# Shaping a nanobody against a TF-B3 domain-containing protein

The target is a TF-B3 domain-containing protein from Saliceae, possibly just one domain of it.

Target sequence: MEIFNKQLTRVDIDRQLVLPNNTRREALPFQGTRDIVIPITFGHDGVEVDVHCSCTTRRIAFTRGWVEIARNLRFNAGDFVALRREDNGRYKMTVRSGCLSRRRERERSGKEDRSDDQVI

Starting nanobody: QVQLQESGGGLVQAGGSLRLSCVASGRTFRNNRMVWFRQAPGKERKFVAAISSESIDYAESVKGRFTISRDNAKNTVHLQMNSLKPEDTAVYYCHSENSILGNDYWGKGTQVTVSS

Co-folded model of the target and the binder:
């Protein structure tokens, strides 16, 4: 179930991700609180990152944890992010480049295989 | 701050079993890929098994004999080692990694010795 899809702004990357007005808020686990932690995966190695999500009177935002993800995964303004809640209840995010040259760069074959020979 | 502590190693006869534990402190690791490696004297460190939220993987040499599991409530990863062979003799290391955050942590290791 898609919760939201947003084209990233520069502010979204540098500060916090403000969720779109059409976000499926019922899919987010606010249970009487204004601040929650959501473990989000990107489908690589099965790892997750905890992202803080806060709800104010006018908006929902991803706050702590978000900028670290955006920096480490090298998101750019104009890229599209989508959040889905999967059948198992996990939250999965996908990112698509908003630019042809950046799309080719993001389509790089993953060298995600660190299990072969990591030595201290 | 973050520490991984292995335990459960020791001396066992071939065909025997051991259960290794890796307890993490300072931070929950439920979000990370947890890996067991082993290193025999004079050899390179080799992959044994890994567990993440989506998958469990084993080295070919241990499939069917070893089982990795995780207890998120205790922040602990286990390696159940059955049908041990002398070639399983090594120091076993617990490793925690998150490729999204770019972090990794190593335990100090626990010795497993399998006699014939």
């Amino acid at each position: 179930m898609e919760i939201f899809n947003k084209q990233l702004t520069r502010v979204d990357i540098d500060r916090q991700l403000v969720l779109p007005n059409n976000t499926r808020r019922e899919a987010l686990p606010f249970q009487g609180t204004r601040d929650i932690v959501i473990p989000i995966t990107f489908g690589h190695d099965g790892v997750e990152v905890d992202v803080h999500c806060s709800c104010t009177t006018r908006r929902i935002a991803f706050t702590r944890g978000w900028v670290e993800i955006a920096r480490n995964l090298r998101f750019n303004a104009g890229d599209f992010v989508a959040l889905r809640r999967e059948d198992n209840g996990r939250y999965k995010m996908t990112v698509r480049s908003g630019c042809l040259s950046r799309r080719r760069e993001r389509e790089r074959s993953g060298k995600e295989d660190r299990s072969d020979d990591q030595v201290i | 701050q973050v520490q991984l502590q292995e335990s459960g190693g020791g001396l066992v006869q071939a065909g025997g079993s051991l259960r290794l534990s890796c307890v993490a402190s300072g931070r929950t690791f439920r979000n990370n890929r947890m890996v067991w490696f082993r290193q025999a004297p004079g050899k390179e460190r080799k992959f044994v098994a890994a567990i993440s939220s989506e998958s469990i993987d084993y080295a070919e040499s241990v499939k069917g004999r070893f089982t990795i599991s995780r207890d998120n409530a205790k922040n602990t990863v286990h390696l159940q080692m059955n049908s041990l062979k002398p070639e399983d003799t090594a120091v076993y290391y617990c490793h925690s990694e998150n490729s999204i955050l770019g972090n990794d942590y190593w335990g100090k290791g626990t010795q497993v010795t399998v006699s014939s």

The site on the target combines an acidic loop and strand (D45 to D50), neighbouring strands and a helix bearing N72 and L73. All structures and binding effects described here are computed, not measured.

Numbering runs sequentially along each chain, without an antibody scheme. Substitutions are always in the binder, and the partners they touch are in the target. Each step modifies the reference, the best design so far, which stays unless replaced.

## Step 1

What follows from N to L at position 31, E to A at 54, E to Y at 97 and N to E at 98? N31 hydrogen-bonds to target E48 and D50, E54 touches G46, and N98 contacts V47 and E48.

Prediction: The variant scores far below the reference, with no reliable placement. Lost hydrogen bonds may contribute.

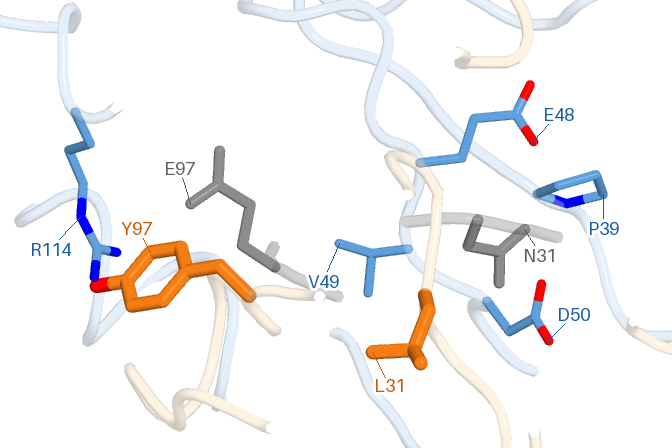
Substitutions at 31 and 97 overlaid on the reference pose (old side chains gray, new orange), with target E48 and D50 in blue. The close-ups each come from a single predicted structure, whose polar contacts are dashed; the text follows the consensus of the predictions, so the two can differ.

## Step 2

What about S to T at position 52, I to V at 100 and G to K at 102? S52 hydrogen-bonds to target D45, I100 sits against F42, V47, V49 and L73, and G102 grazes N72.

Prediction: This set is predicted to stabilize the complex and becomes the reference. V100 trades target V47 for I69, K102 leans on N72, and S53 gains a hydrogen bond to E48. Better packing against the helix may outweigh the hydrogen bonds lost from binder positions 52 and 101.

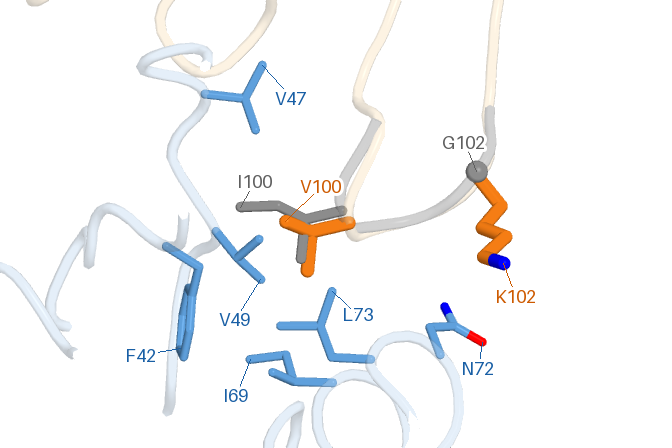
Substitutions at 100 and 102, with target F42, V49, I69, N72 and L73.

## Step 3

How do E to P at position 97, N to L at 98 and K to N at 102 fare? E97 skims target V47, N98 hydrogen-bonds to the E48 backbone, and K102 touches N72.

Prediction: Binding is predicted to diminish sharply, and no dependable arrangement emerges. Leucine lacks a hydrogen-bonding side chain, and proline could distort CDR3.

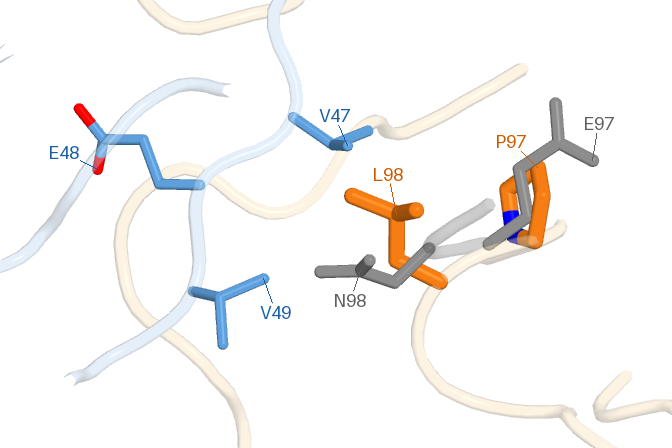
Substitutions at 97 and 98 on the reference pose, with target V47 and E48.

## Step 4

What happens with R to H at position 30, S to L at 53 and N to H at 98? R30 forms a salt bridge with target D50, while S53 and N98 both hydrogen-bond to E48.

Prediction: By the model, the variant is much less likely to bind, and its placement is uncertain. Histidine, short and mostly neutral, probably replaces arginine poorly.

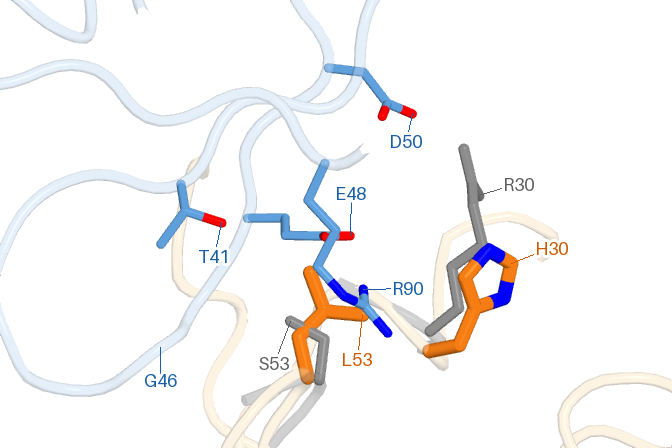
Substitutions at 30 and 53 on the reference pose, with target E48 and D50.

## Step 5

What comes of R to S at position 30, N to M at 32, E to L at 54 and L to I at 101? R30 pairs with target D50, E54 touches T41 and G46, and L101 meets V49.

Prediction: The combination is predicted to be very damaging. Its contacts are unresolved, but serine cannot preserve the salt bridge, a possible cause.

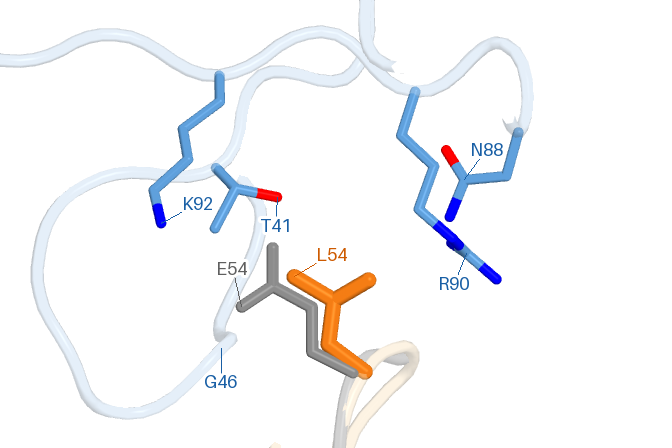
E to L at 54 on the reference pose, with target T41 and G46.

## Step 6

How about F to I at position 29, S to P at 53, E to R at 54 and D to E at 104? S53 hydrogen-bonds to target G46, E48 and R90, and E54 touches T41 and G46. The other two lack lasting contacts.

Prediction: These substitutions are predicted to boost binding and are carried forward. R54 forms a salt bridge with target E86 and hydrogen-bonds to T41 and the Y91 backbone. P53 rests on target E48, keeping only its hydrogen bond to R90. Arginine's reach and charge plausibly help, though its effect is not isolated.

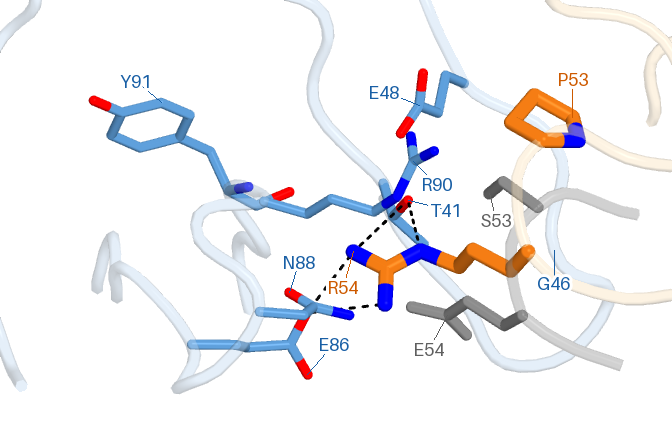
Substitutions at 53 and 54, with target T41, E48, E86 and Y91.

## Step 7

What do R to G at position 54, E to L at 97 and K to G at 102 do? R54 pairs with target E86, E97 brushes V47, and K102 contacts N72.

Prediction: They are predicted to destabilize the complex greatly, leaving no trustworthy geometry. The glycines remove contacting side chains and may loosen both loops.

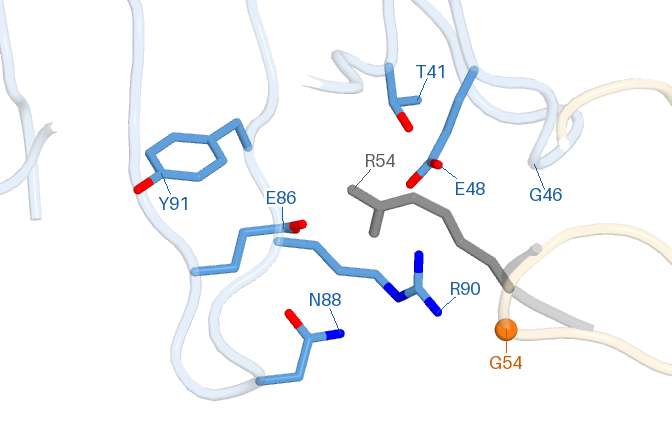
R to G at 54 on the reference pose, with target T41 and E86.

## Step 8

Where do N to Y at position 31, T to R at 52, P to Y at 53 and E to Y at 97 lead? N31 and P53 lie against target E48, and T52 against G46.

Prediction: The design scores far below the reference and cannot be placed reliably. Bulkier side chains may crowd the target loop.

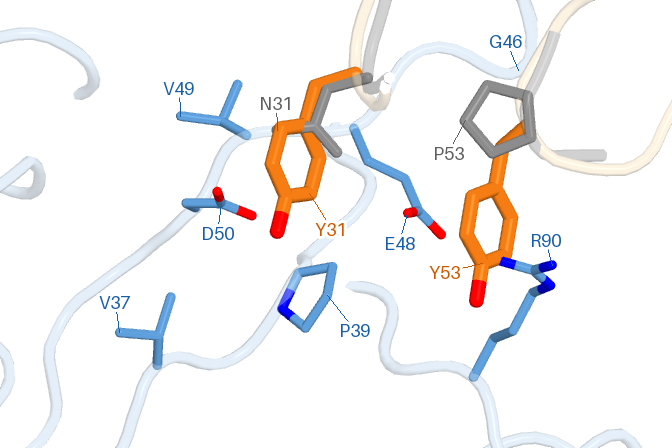
Tyrosine substitutions at 31 and 53 on the reference pose, with target E48 and D50.

## Step 9

What results from R to Y at position 30, R to V at 54, N to W at 98 and V to Y at 100? The arginines pair with target D50 and E86, N98 touches V47, and V100 occupies the hydrophobic patch around F42.

Prediction: Binding is much less likely, by the model, and the interface is unresolved. Lost salt bridges and oversized aromatic rings are both plausible causes.

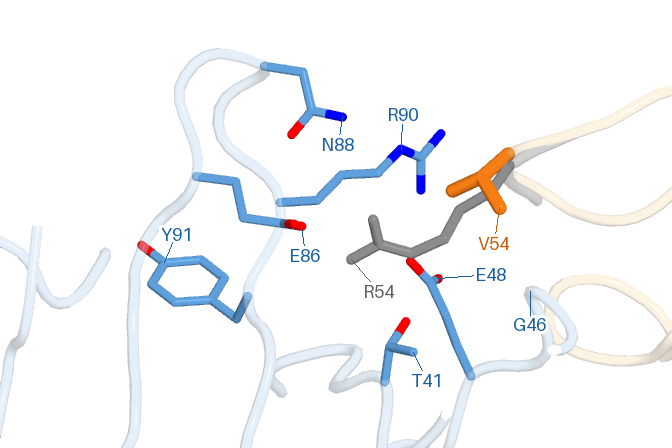
R to V at 54 on the reference pose, with target T41 and E86.

## Step 10

How do N to L at position 32, P to R at 53 and S to K at 99 compare? N32 grazes target V47, P53 contacts E48 and R90, and S99 hydrogen-bonds to D45.

Prediction: The set is predicted to be severely damaging, with no clear binding geometry. Despite the acidic site, these long cations may not fit, and target R90 could repel R53.

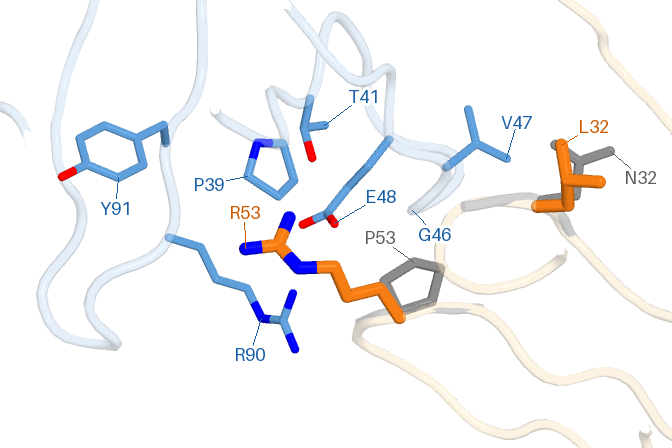
Substitutions at 32 and 53 on the reference pose, with target V47, E48 and R90.

## Step 11

What about P to S at position 53, E to L at 97 and K to G at 102? P53 contacts target E48 and R90, E97 skims V47, and K102 holds N72.

Prediction: This variant scores far below the reference. S53 hydrogen-bonds to target E48 and L97 still skims V47, but G102 has no stable contact and V100 loses F42. A looser CDR3 fit may be responsible.

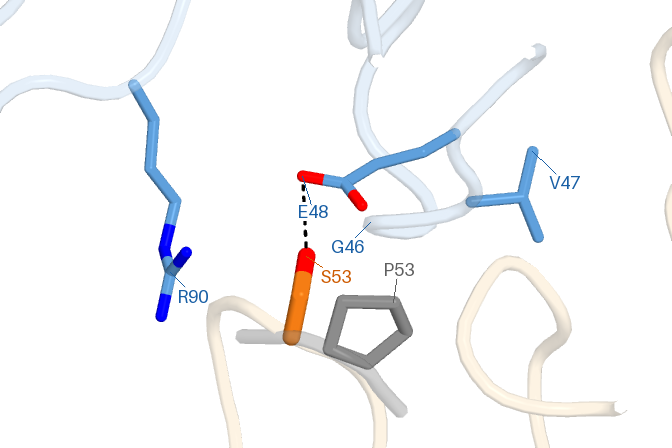
P to S at 53, with target G46, E48 and R90.

## Step 12

What follows from N to D at position 31, R to E at 33, P to V at 53 and L to I at 101? N31 and P53 touch target E48, R33 brushes V47, and L101 meets V49.

Prediction: The complex is predicted to be strongly destabilized, its arrangement uncertain. The target's acidic residues may repel the added negative charge.

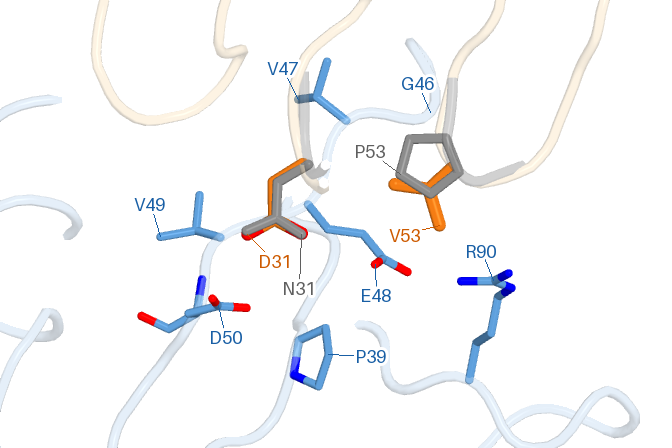
Substitutions at 31 and 53 on the reference pose, with target E48 and D50.

## Step 13

What happens with R to F at position 33, P to L at 53 and L to M at 101? R33 grazes target V47, P53 contacts E48 and R90, and L101 rests against V49.

Prediction: Together they are predicted to diminish binding greatly. No dependable contacts emerge to explain why.

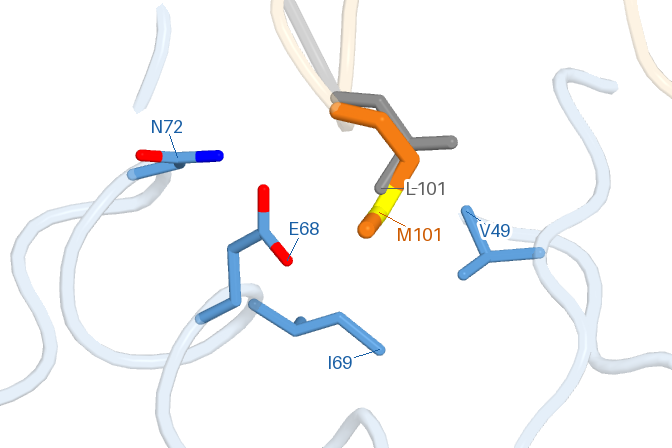
L to M at 101, with target V49, E68 and N72.

## Step 14

How do R to W at position 30, P to V at 53, E to R at 97 and L to I at 101 fare? R30 pairs with target D50, P53 touches E48, and L101 touches V49.

Prediction: The model finds binding far less likely and settles on no placement. Removing the salt bridge to target D50 may contribute.

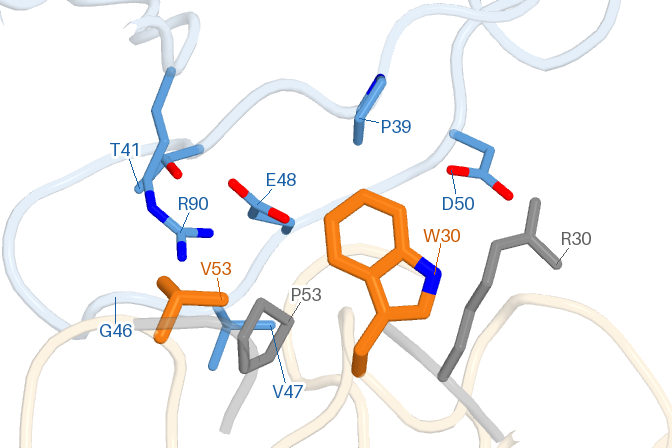
Substitutions at 30 and 53, with target E48, D50 and R90.

## Step 15

What comes of N to S at position 31, T to K at 52 and V to L at 100? N31 hydrogen-bonds to target E48 and D50, T52 touches G46, and V100 sits among F42, V49, I69 and L73.

Prediction: These changes are predicted to be highly damaging, leaving the interface undefined. Serine may fall short of target D50, while lysine and leucine may be too large.

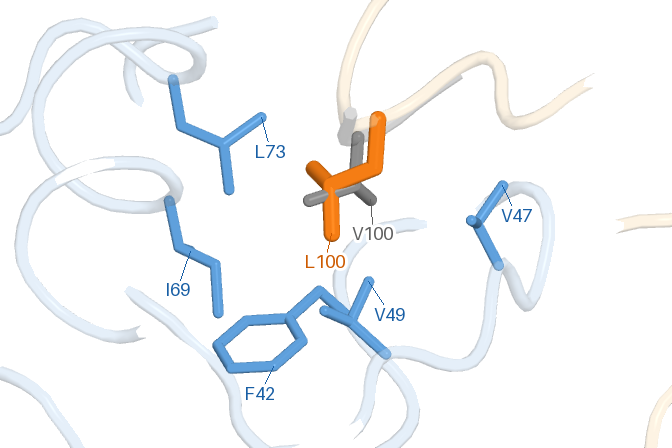
V to L at 100, with target F42, V49, I69 and L73.

## Step 16

What do T to S at position 28, S to T at 55 and N to T at 103 do? None of the old residues consistently touches the target.

Prediction: The trio is predicted to be advantageous and enters the reference. T55 only brushes target D45, but T52 gains a hydrogen bond to the G46 backbone. R54 adds a salt bridge with target E48 and loses its hydrogen bond to T41. The benefit may be indirect, through loop positioning.

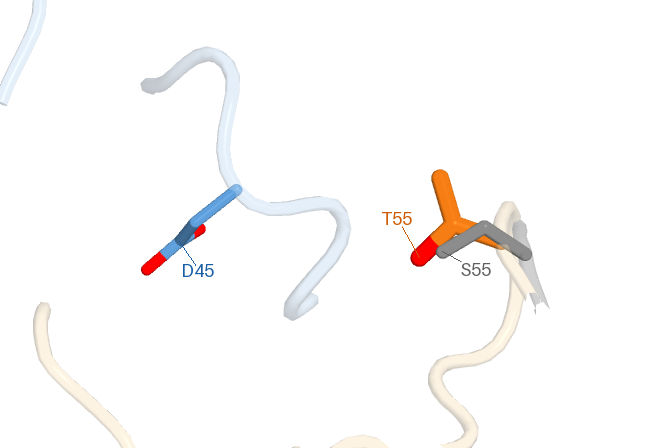
S to T at 55, with target D45.

## Step 17

What results from T to S at position 52, P to S at 53 and K to G at 102? The old residues contact target G46, E48 and N72, respectively.

Prediction: The variant scores far below the reference, without a reliable placement. Restoring these starting residues may cost packing and loop rigidity.

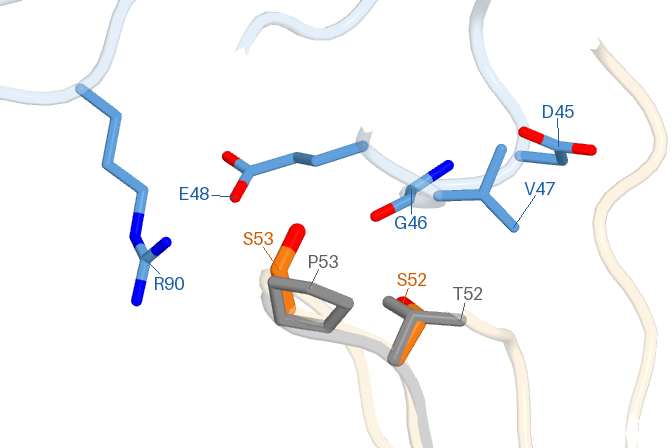
Serine substitutions at 52 and 53 on the reference pose, with target G46 and E48.

## What this target wants

The best design comes from step 16 and also carries the substitutions of steps 2 and 6. It scores far above the start, with a confidently modelled interface.

Final nanobody: QVQLQESGGGLVQAGGSLRLSCVASGRSIRNNRMVWFRQAPGKERKFVAAITPRTIDYAESVKGRFTISRDNAKNTVHLQMNSLKPEDTAVYYCHSENSVLKTEYWGKGTQVTVSS

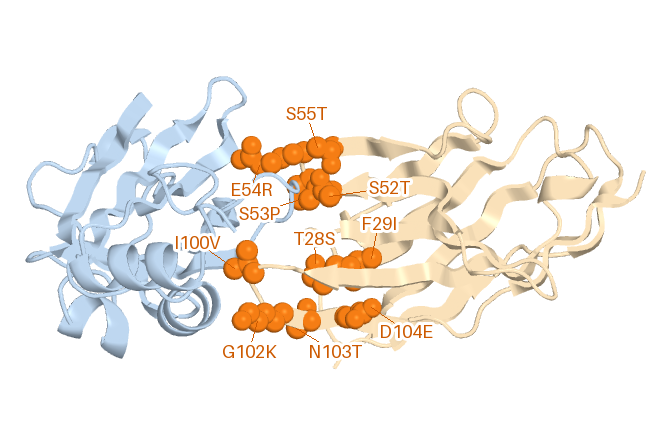
The final complex, with target pale blue, binder pale orange and side chains differing from the start as orange spheres.

In CDR1, the predictions favor arginine at position 30 and asparagine at 31, both engaging target D50. In CDR2, they favor compact threonine and proline at 52 and 53 against target G46 and E48, followed by a long, positive arginine at 54 reaching E48 and E86.

In CDR3, they favor small hydrogen-bonding residues at 98 and 99, valine and leucine at 100 and 101 on the hydrophobic patch, and lysine at 102 against target N72.

The predictions argue against removing the salt bridges, adding acids near the target's acidic loop, enlarging positions 52, 53 or 98 to 100, and placing glycine at 54 or 102. Because every step changes several residues, these preferences are inferred from combinations.